# Designing a minibinder against LivG

The target is the probable branched-chain amino acid transport ATP-binding protein LivG.

Target sequence: MSEPAAGETAEASPAATEATTSTTGNDPILAVESLQKRFGGITAVDGATFTIDRGSITGLIGPNGAGKSTTFNCITGVHTPDSGRVVFDGTDITGRSTDWIATRGLVRTFQIARELPAMTVLENMLLAPTDQRGESLWQSVLPGARDAVVEQEKQLRERAWEILEFFEIDHLAEEKAGTLSGGQRKLLELARALLTDPDLLLLDEPMAGVNPSLERKLLDRIHTLQDDGYSFLLVEHDMDLIMEHCERVIVLHHGAVLDAGDPAAVKQTRT

Starting binder: MKTEDEEFFEFRVRMIFRLYQNGYTKQFNKKASKFPNIKKLLEQFIEETGGKGSPEDFVEFVKRKR

Structure prediction before any mutation:
Amino acid sequence: MSEPAAGETAEASPAATEATTSTTGNDPILAVESLQKRFGGITAVDGATFTIDRGSITGLIGPNGAGKSTTFNCITGVHTPDSGRVVFDGTDITGRSTDWIATRGLVRTFQIARELPAMTVLENMLLAPTDQRGESLWQSVLPGARDAVVEQEKQLRERAWEILEFFEIDHLAEEKAGTLSGGQRKLLELARALLTDPDLLLLDEPMAGVNPSLERKLLDRIHTLQDDGYSFLLVEHDMDLIMEHCERVIVLHHGAVLDAGDPAAVKQTRT
Amino acid sequence: MKTEDEEFFEFRVRMIFRLYQNGYTKQFNKKASKFPNIKKLLEQFIEETGGKGSPEDFVEFVKRKR
Repeated sequence: MSEPAAGETAEASPAATEATTSTTGNDPILAVESLQKRFGGITAVDGATFTIDRGSITGLIGPNGAGKSTTFNCITGVHTPDSGRVVFDGTDITGRSTDWIATRGLVRTFQIARELPAMTVLENMLLAPTDQRGESLWQSVLPGARDAVVEQEKQLRERAWEILEFFEIDHLAEEKAGTLSGGQRKLLELARALLTDPDLLLLDEPMAGVNPSLERKLLDRIHTLQDDGYSFLLVEHDMDLIMEHCERVIVLHHGAVLDAGDPAAVKQTRT
Repeated sequence: MKTEDEEFFEFRVRMIFRLYQNGYTKQFNKKASKFPNIKKLLEQFIEETGGKGSPEDFVEFVKRKR
């Protein structure tokens, strides 16, 4: 939608603005600005600053203890940062609750609601981690609210089936979630997140414990969703996966951004 | 009431009972709050069955009371 204005053509641009700043990325879906978080005497996130482009798949990498989980927790509202700012879709979400942030369309697959092992896969889809986007208390007091709630739930169930079919796990719909394999559980987690109609999905090691065949299927589905306009931020340990599937990578080290940009360029400067 | 609508009604009732049966109190309360009289019907069902009814028994109970 937002075509960038071509108005900066009269400038003698320094080389630093050409490859890394992108002329199309001036309206990010997420901006993290000088994010700081400490636990006691330990600084877990130390001035982290980066953006996520709309419709992109961005990787976040770094060694254990580099601040990846704490950064995700600050973005999603699990932790309140000590300083800095998080702006999602033009709105400052810093320090807001996880529920509020999720209703804005920023959803993390592992955070809010584990599947209930005694309920079926389909039932778990309808127990998505947050209230439906746009749901409010005033809807329950409107005339005909009971019929509207029933119709909304019918439509949600239909969409749940479509999402299960999209991930090719619809044959599991009536199985109890507790019987799923680790890989099948990861598919269900992504499916449940998708049912909330998010704009940005935060995925924490989505390929961990997934065999290569399922990994390819999951990545193909993520790219299909990207083509439909979804944005992704992935934490992974596998640099080859990042190089093959992410448009940008952010390297965290000691709680700060060490490097960011095109994966090939980042790999090149680090060799 | 259409057969498809009846199937969905039964699905909702079954899901609410299963949430109760497995002790998922938070999710039960949220789902039950959107279903008029379901908590009252559940209390009656528990009393009549001595707590030993199945999800399908509850579905049929609710259908009889509709």

All structures and binding effects described here are predicted by computation rather than measured in a laboratory.

## The binder's first helix

Variant 1 makes D5E, F11I and S54T in the starting binder. D5 forms a salt bridge with target K154, F11 rests against target L122, E123, L126 and R157, and loop residue S54 has no stable contact. The combination is predicted to be very harmful. The binder shifts: E5 meets target V150, E4 takes over the K154 bridge, and P36 leaves target R146. I11 only grazes target L126 and R157, so lost aromatic packing may contribute.

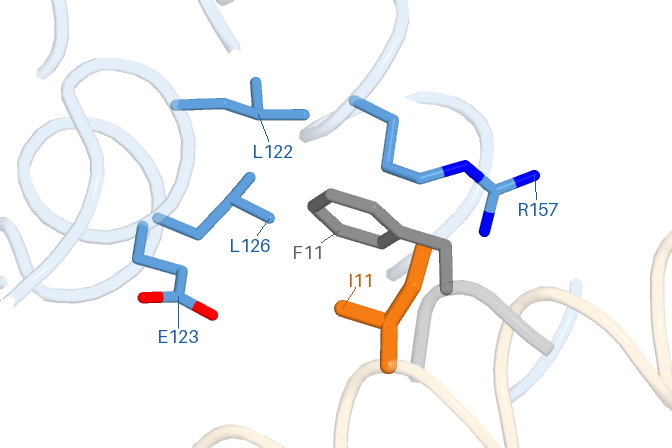
F11I beside target L122, E123, L126 and R157, with the old side chain gray, the new one orange and target residues blue. Here and below, any dashes link polar atoms that lie close in one sampled model; the description keeps to bonds found in a majority of the models.

Variant 2 pairs M15Q, at a methionine lying against target E123, with K52E, in a loop outside the interface. The prediction is strongly harmful. No reliable binding arrangement emerges, leaving no contacts to explain why.

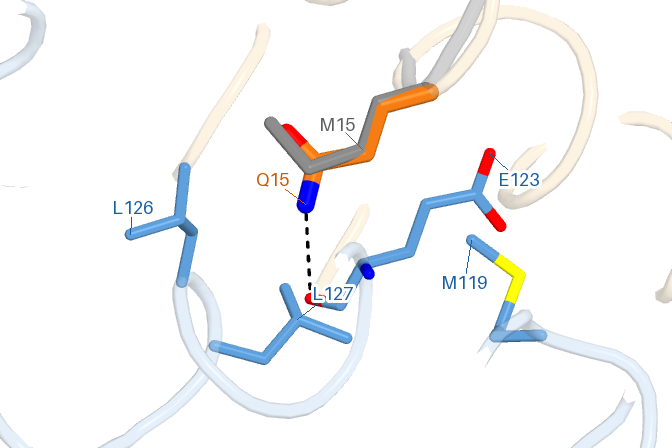
M15Q with target M119, E123, L126 and L127.

Variant 3 combines M15Q with F8Y, where the original ring contacts target V150, E153, K154 and R157. This pair is predicted to be harmful. Y8 hydrogen-bonds to target E153 but loses V150, while Q15 hydrogen-bonds to the target's E123 backbone. New hydrogen bonds may not repay the cost of taking polar groups out of water.

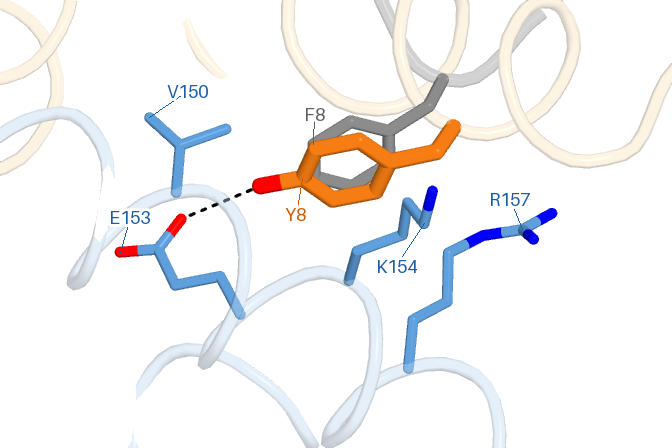
F8Y with target V150, E153, K154 and R157.

## Around the target's L116–M119 loop and adjoining helix

Variant 4 introduces E7Q, R18K and Y24H. Binder E7 grazes target R157, and R18 lies against target M119 while forming a salt bridge with E123. Y24, in a binder loop, covers target L116, A118 and M119 and hydrogen-bonds to the A118 backbone. The set is predicted to be very harmful, with no dependable placement of the binder. The shorter lysine and smaller histidine may fail to reproduce those contacts.

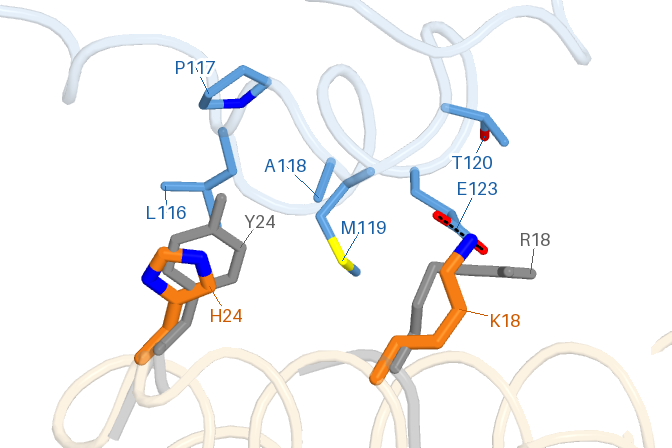
R18K and Y24H with target L116, A118, M119 and E123.

Variant 5 carries M15P, R18I and P36A, replacing both the methionine and the arginine beside target E123, plus a third-helix proline touching target R146. A severely harmful effect is predicted, and the binding geometry becomes uncertain. Proline plausibly disrupts the first helix, and isoleucine cannot form a salt bridge.

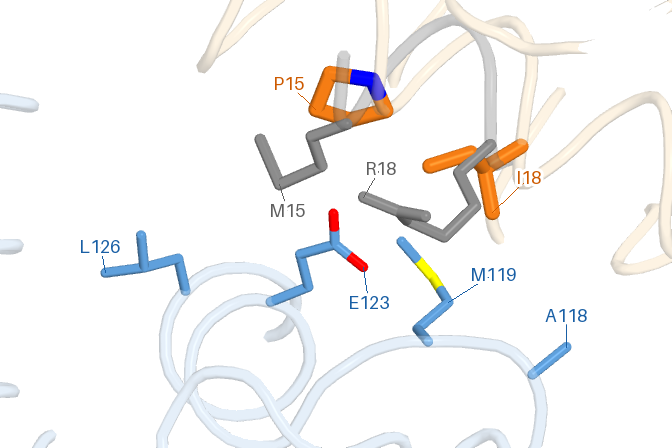
R18I and M15P with target A118, M119, E123 and L126.

Variant 6 makes L19R, K30H and K31I. L19 sits against target M119 and L127. In the binder's second helix, K30 has no regular partner, while K31 touches target L127 and hydrogen-bonds to the L126 backbone. These mutations are predicted to be very harmful, yielding no convincing complex. Placing arginine's charge against hydrophobic side chains is one likely cost.

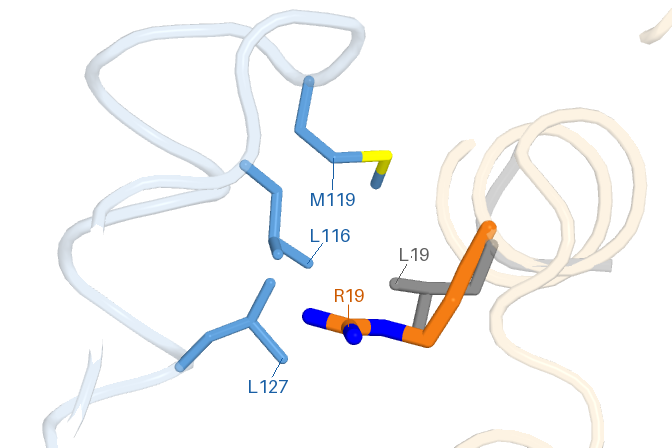
L19R overlaid on the earlier design's pose, with target L116, M119 and L127.

Variant 7 enlarges two rings with F11W and Y24W, the first facing target L122 and L126, the second the target loop. The pair is predicted to be highly harmful, and the binder cannot be placed reliably. Tryptophan may be too bulky at either site.

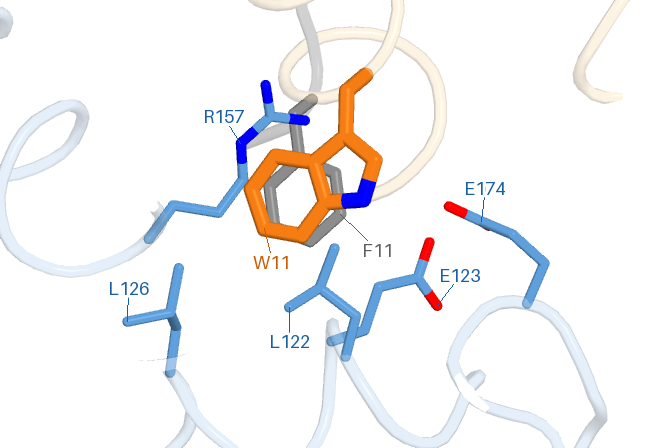
F11W with target L122, E123, L126 and R157.

Variant 8 uses E7D to shorten the side chain grazing target R157, and Y24V to replace the ring on the target loop. The prediction is again very harmful, without a trustworthy complex. Valine probably covers too little of the loop, although E7D may also contribute.

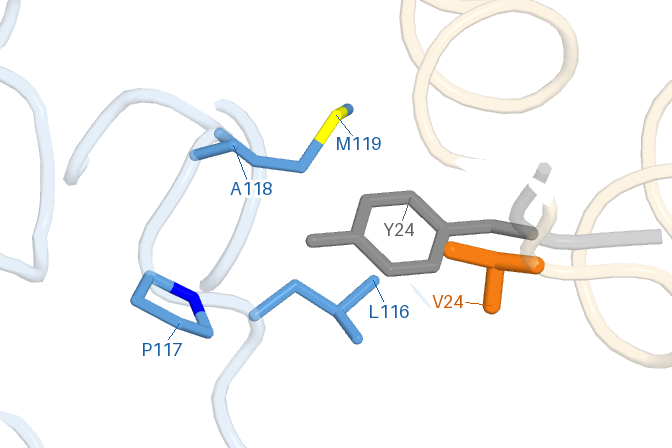
Y24V with target L116, P117, A118 and M119.

Variant 9 joins R18Y, at the bridge to target E123, with K30R, at a position lacking stable contacts. Together they are predicted to be strongly harmful, leaving the binding mode unresolved. Losing the positive charge beside E123 is a reasonable suspect.

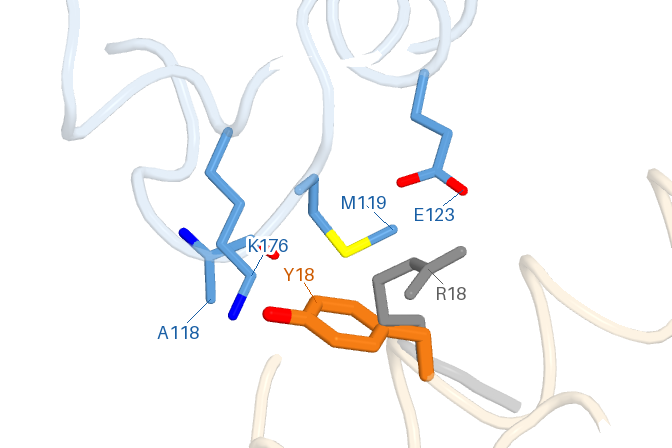
R18Y overlaid on the earlier design's pose, with target A118, M119, E123 and K176.

## Where the binder's helices meet the target's E123–L127 stretch

Variant 10, still built on the starting binder, combines M15Q, K31L and N37E. M15 touches target E123, K31 engages target L126 and L127, and third-helix N37 has no lasting contact. This combination is predicted to be helpful and becomes the current lead.

Q15 keeps its packing and hydrogen-bonds to the target's E123 backbone, L31 meets target T130, and E37 stays free of the target. Binder R12 and K34 gain hydrogen bonds to the target backbone at L126 and T130, respectively. The binder-to-target contacts D5–K154, F11–R157 and P36–R146 disappear. The backbone bonds may outweigh those losses, but variants 2 and 3 show that M15Q is no guarantee of improvement.

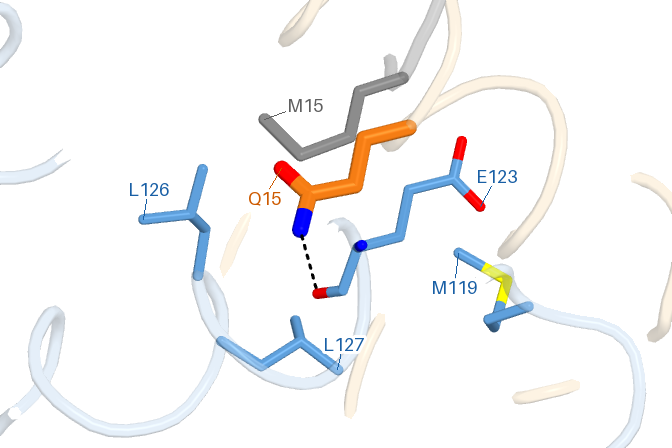
M15Q with target M119, E123, L126 and L127.

Variant 11 adds F8M, F11W and K30R to the current lead. Here F8 contacts target E153, K154 and R157, F11 contacts target L122, E123 and L126, and K30 forms a salt bridge with target D131. The predicted effect is very harmful, with no reliable binding arrangement. F11W recurs from variant 7, suggesting crowding without isolating it as the cause.

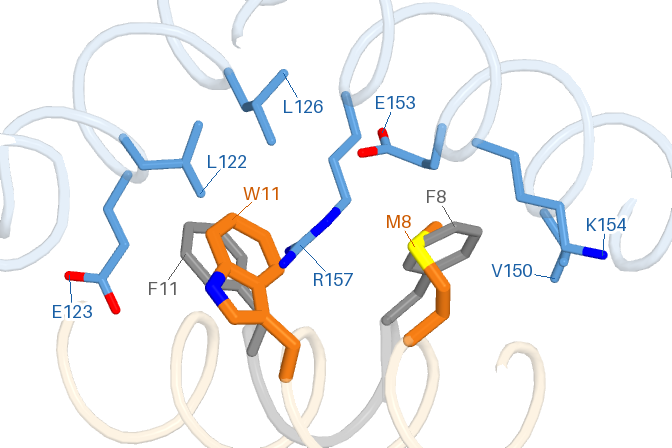
F11W and F8M with target L122, L126, E153 and R157.

Variant 12 makes E4A, F11M and L19R. E4 forms a salt bridge with target K154, F11 rests on the target's L122/L126 patch, and L19 touches target M119. The trio is predicted to be severely harmful, and the binder's position is uncertain. A lost bridge, a lost ring and a charge on a hydrophobic surface could each contribute.

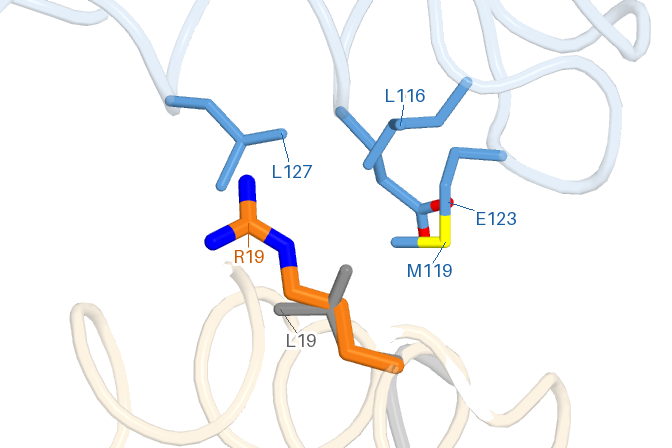
L19R overlaid on the earlier design's pose, with target L116, M119, E123 and L127.

## Along the target's R146–R157 stretch

Variant 13 pairs D5E, at an aspartate now touching target V150, with P55L, in the fourth helix and outside the interface. The prediction is helpful, and both mutations join the current lead. E5 retains V150 and forms a salt bridge with target R146. Binder F8 regains V150, while K34 loses its bond to target T130. Glutamate's extra reach plausibly helps, though P55L may matter too. In variant 1, with different accompanying mutations, E5 makes no such bridge.

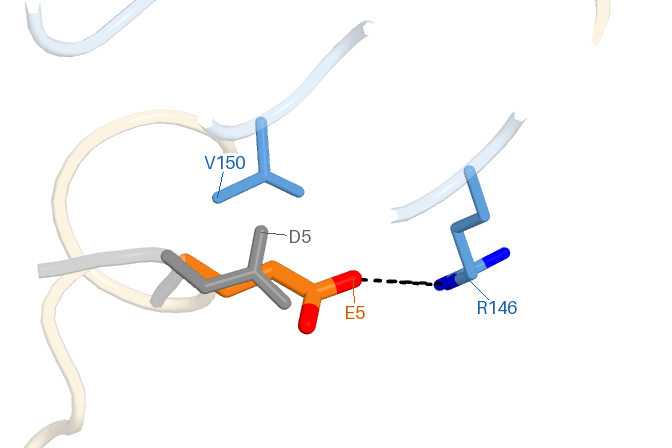
D5E with target R146 and V150.

Variant 14 introduces F8Y, F11I and Q21K. F8 lies along target V150, E153, K154 and R157, F11 covers target L122, E123 and L126, and first-helix Q21 has no stable partner. The set is predicted to be harmless, bringing no clear change, so the current lead stays. Y8 now contacts target V149, V150 and E153, and I11 contacts target R157. Binder E4 switches its bridge from target K154 to R157, and K34 loses its bridge to target E135. The gains and losses may roughly cancel.

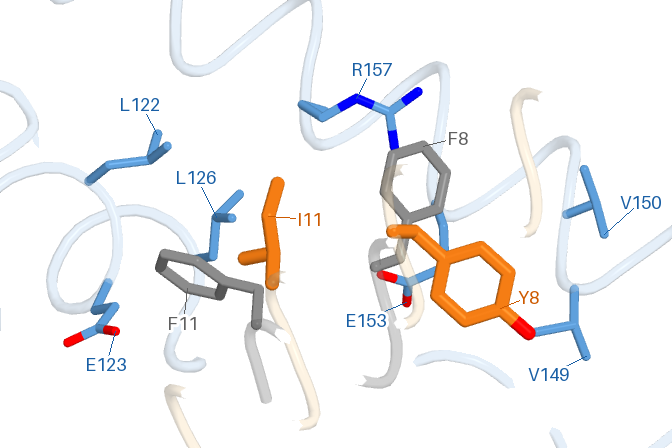
F8Y and F11I with target L122, L126, V149, V150, E153 and R157.

Variant 15 couples F11I, at that same leucine patch, with R14K, at an arginine grazing target E123. It is predicted to be harmful. K14 still only brushes E123, while I11 scarcely reaches target L122, L126 and R157. Isoleucine seems to leave the patch underfilled, here without the rearranged contacts of variant 14.

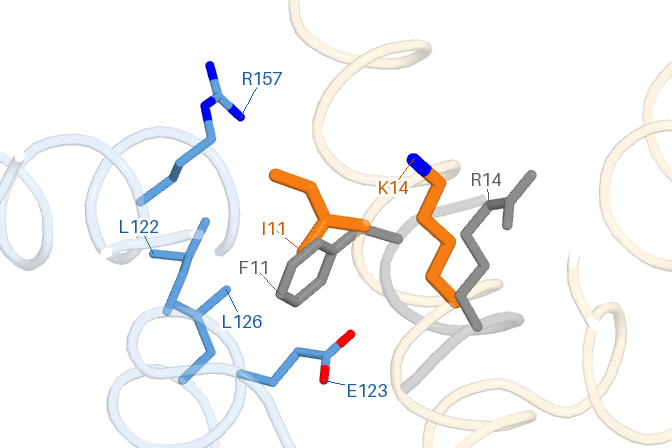
F11I and R14K with target L122, E123, L126 and R157.

Variant 16 combines E4D, at the salt bridge to target K154, with K52E, outside the interface. A harmful effect is predicted. Neither new residue keeps a target contact. Aspartate is probably too short to sustain the bridge, although the charge reversal shared with variant 2 could also matter.

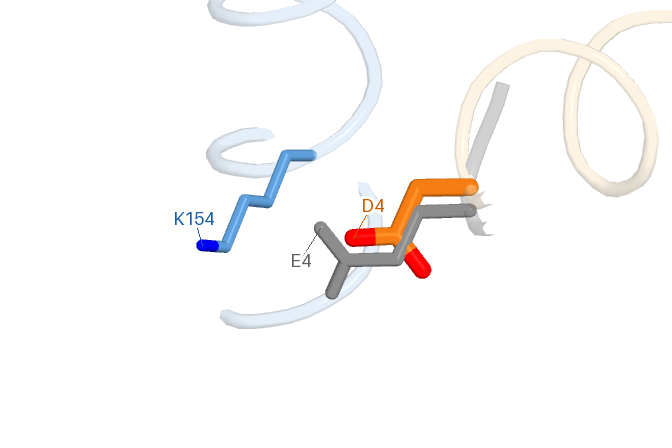
E4D with target K154.

## The whole interface

The best design overall is variant 13, which carries D5E, M15Q, K31L, N37E and P55L. It is predicted to bind better than the starting binder, and its interface is modelled with confidence.

Final binder: MKTEEEEFFEFRVRQIFRLYQNGYTKQFNKLASKFPEIKKLLEQFIEETGGKGSLEDFVEFVKRKR

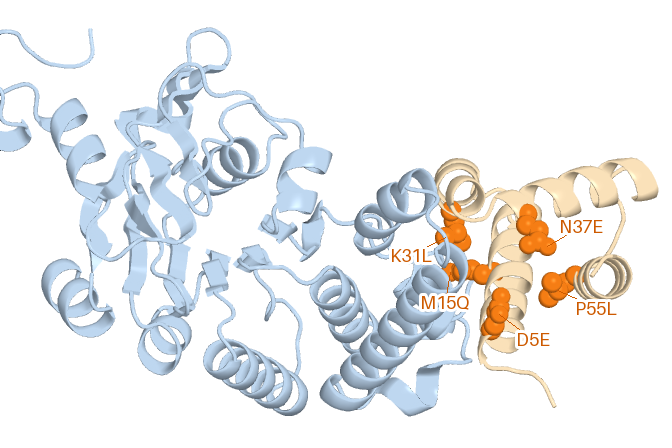
The final complex, with the target pale blue, the binder pale orange and side chains that differ from the start as orange spheres.

The predictions favor a binder with phenylalanines at positions 8 and 11 against the target's helices, L19 and L31 on the hydrophobic surface around target L127, and Y24 over the target's L116–M119 loop. Around this packing, they favor long charged side chains: binder E4, E5, R12, R18 and K34 pair with target K154, R146, E153, E123 and E135, respectively. Binder R12 and Q15 also hydrogen-bond to the target backbone. One possible repulsion remains, between binder R66 and target R146.

The predictions disfavor combinations that shorten binder E4, replace R18 or Y24, put arginine at position 19, or insert proline at position 15. Replacing F11 is at best harmless, and K52E appears only in harmful variants. Because every variant changes several residues, these preferences are inferred from combinations and may depend on the surrounding sequence.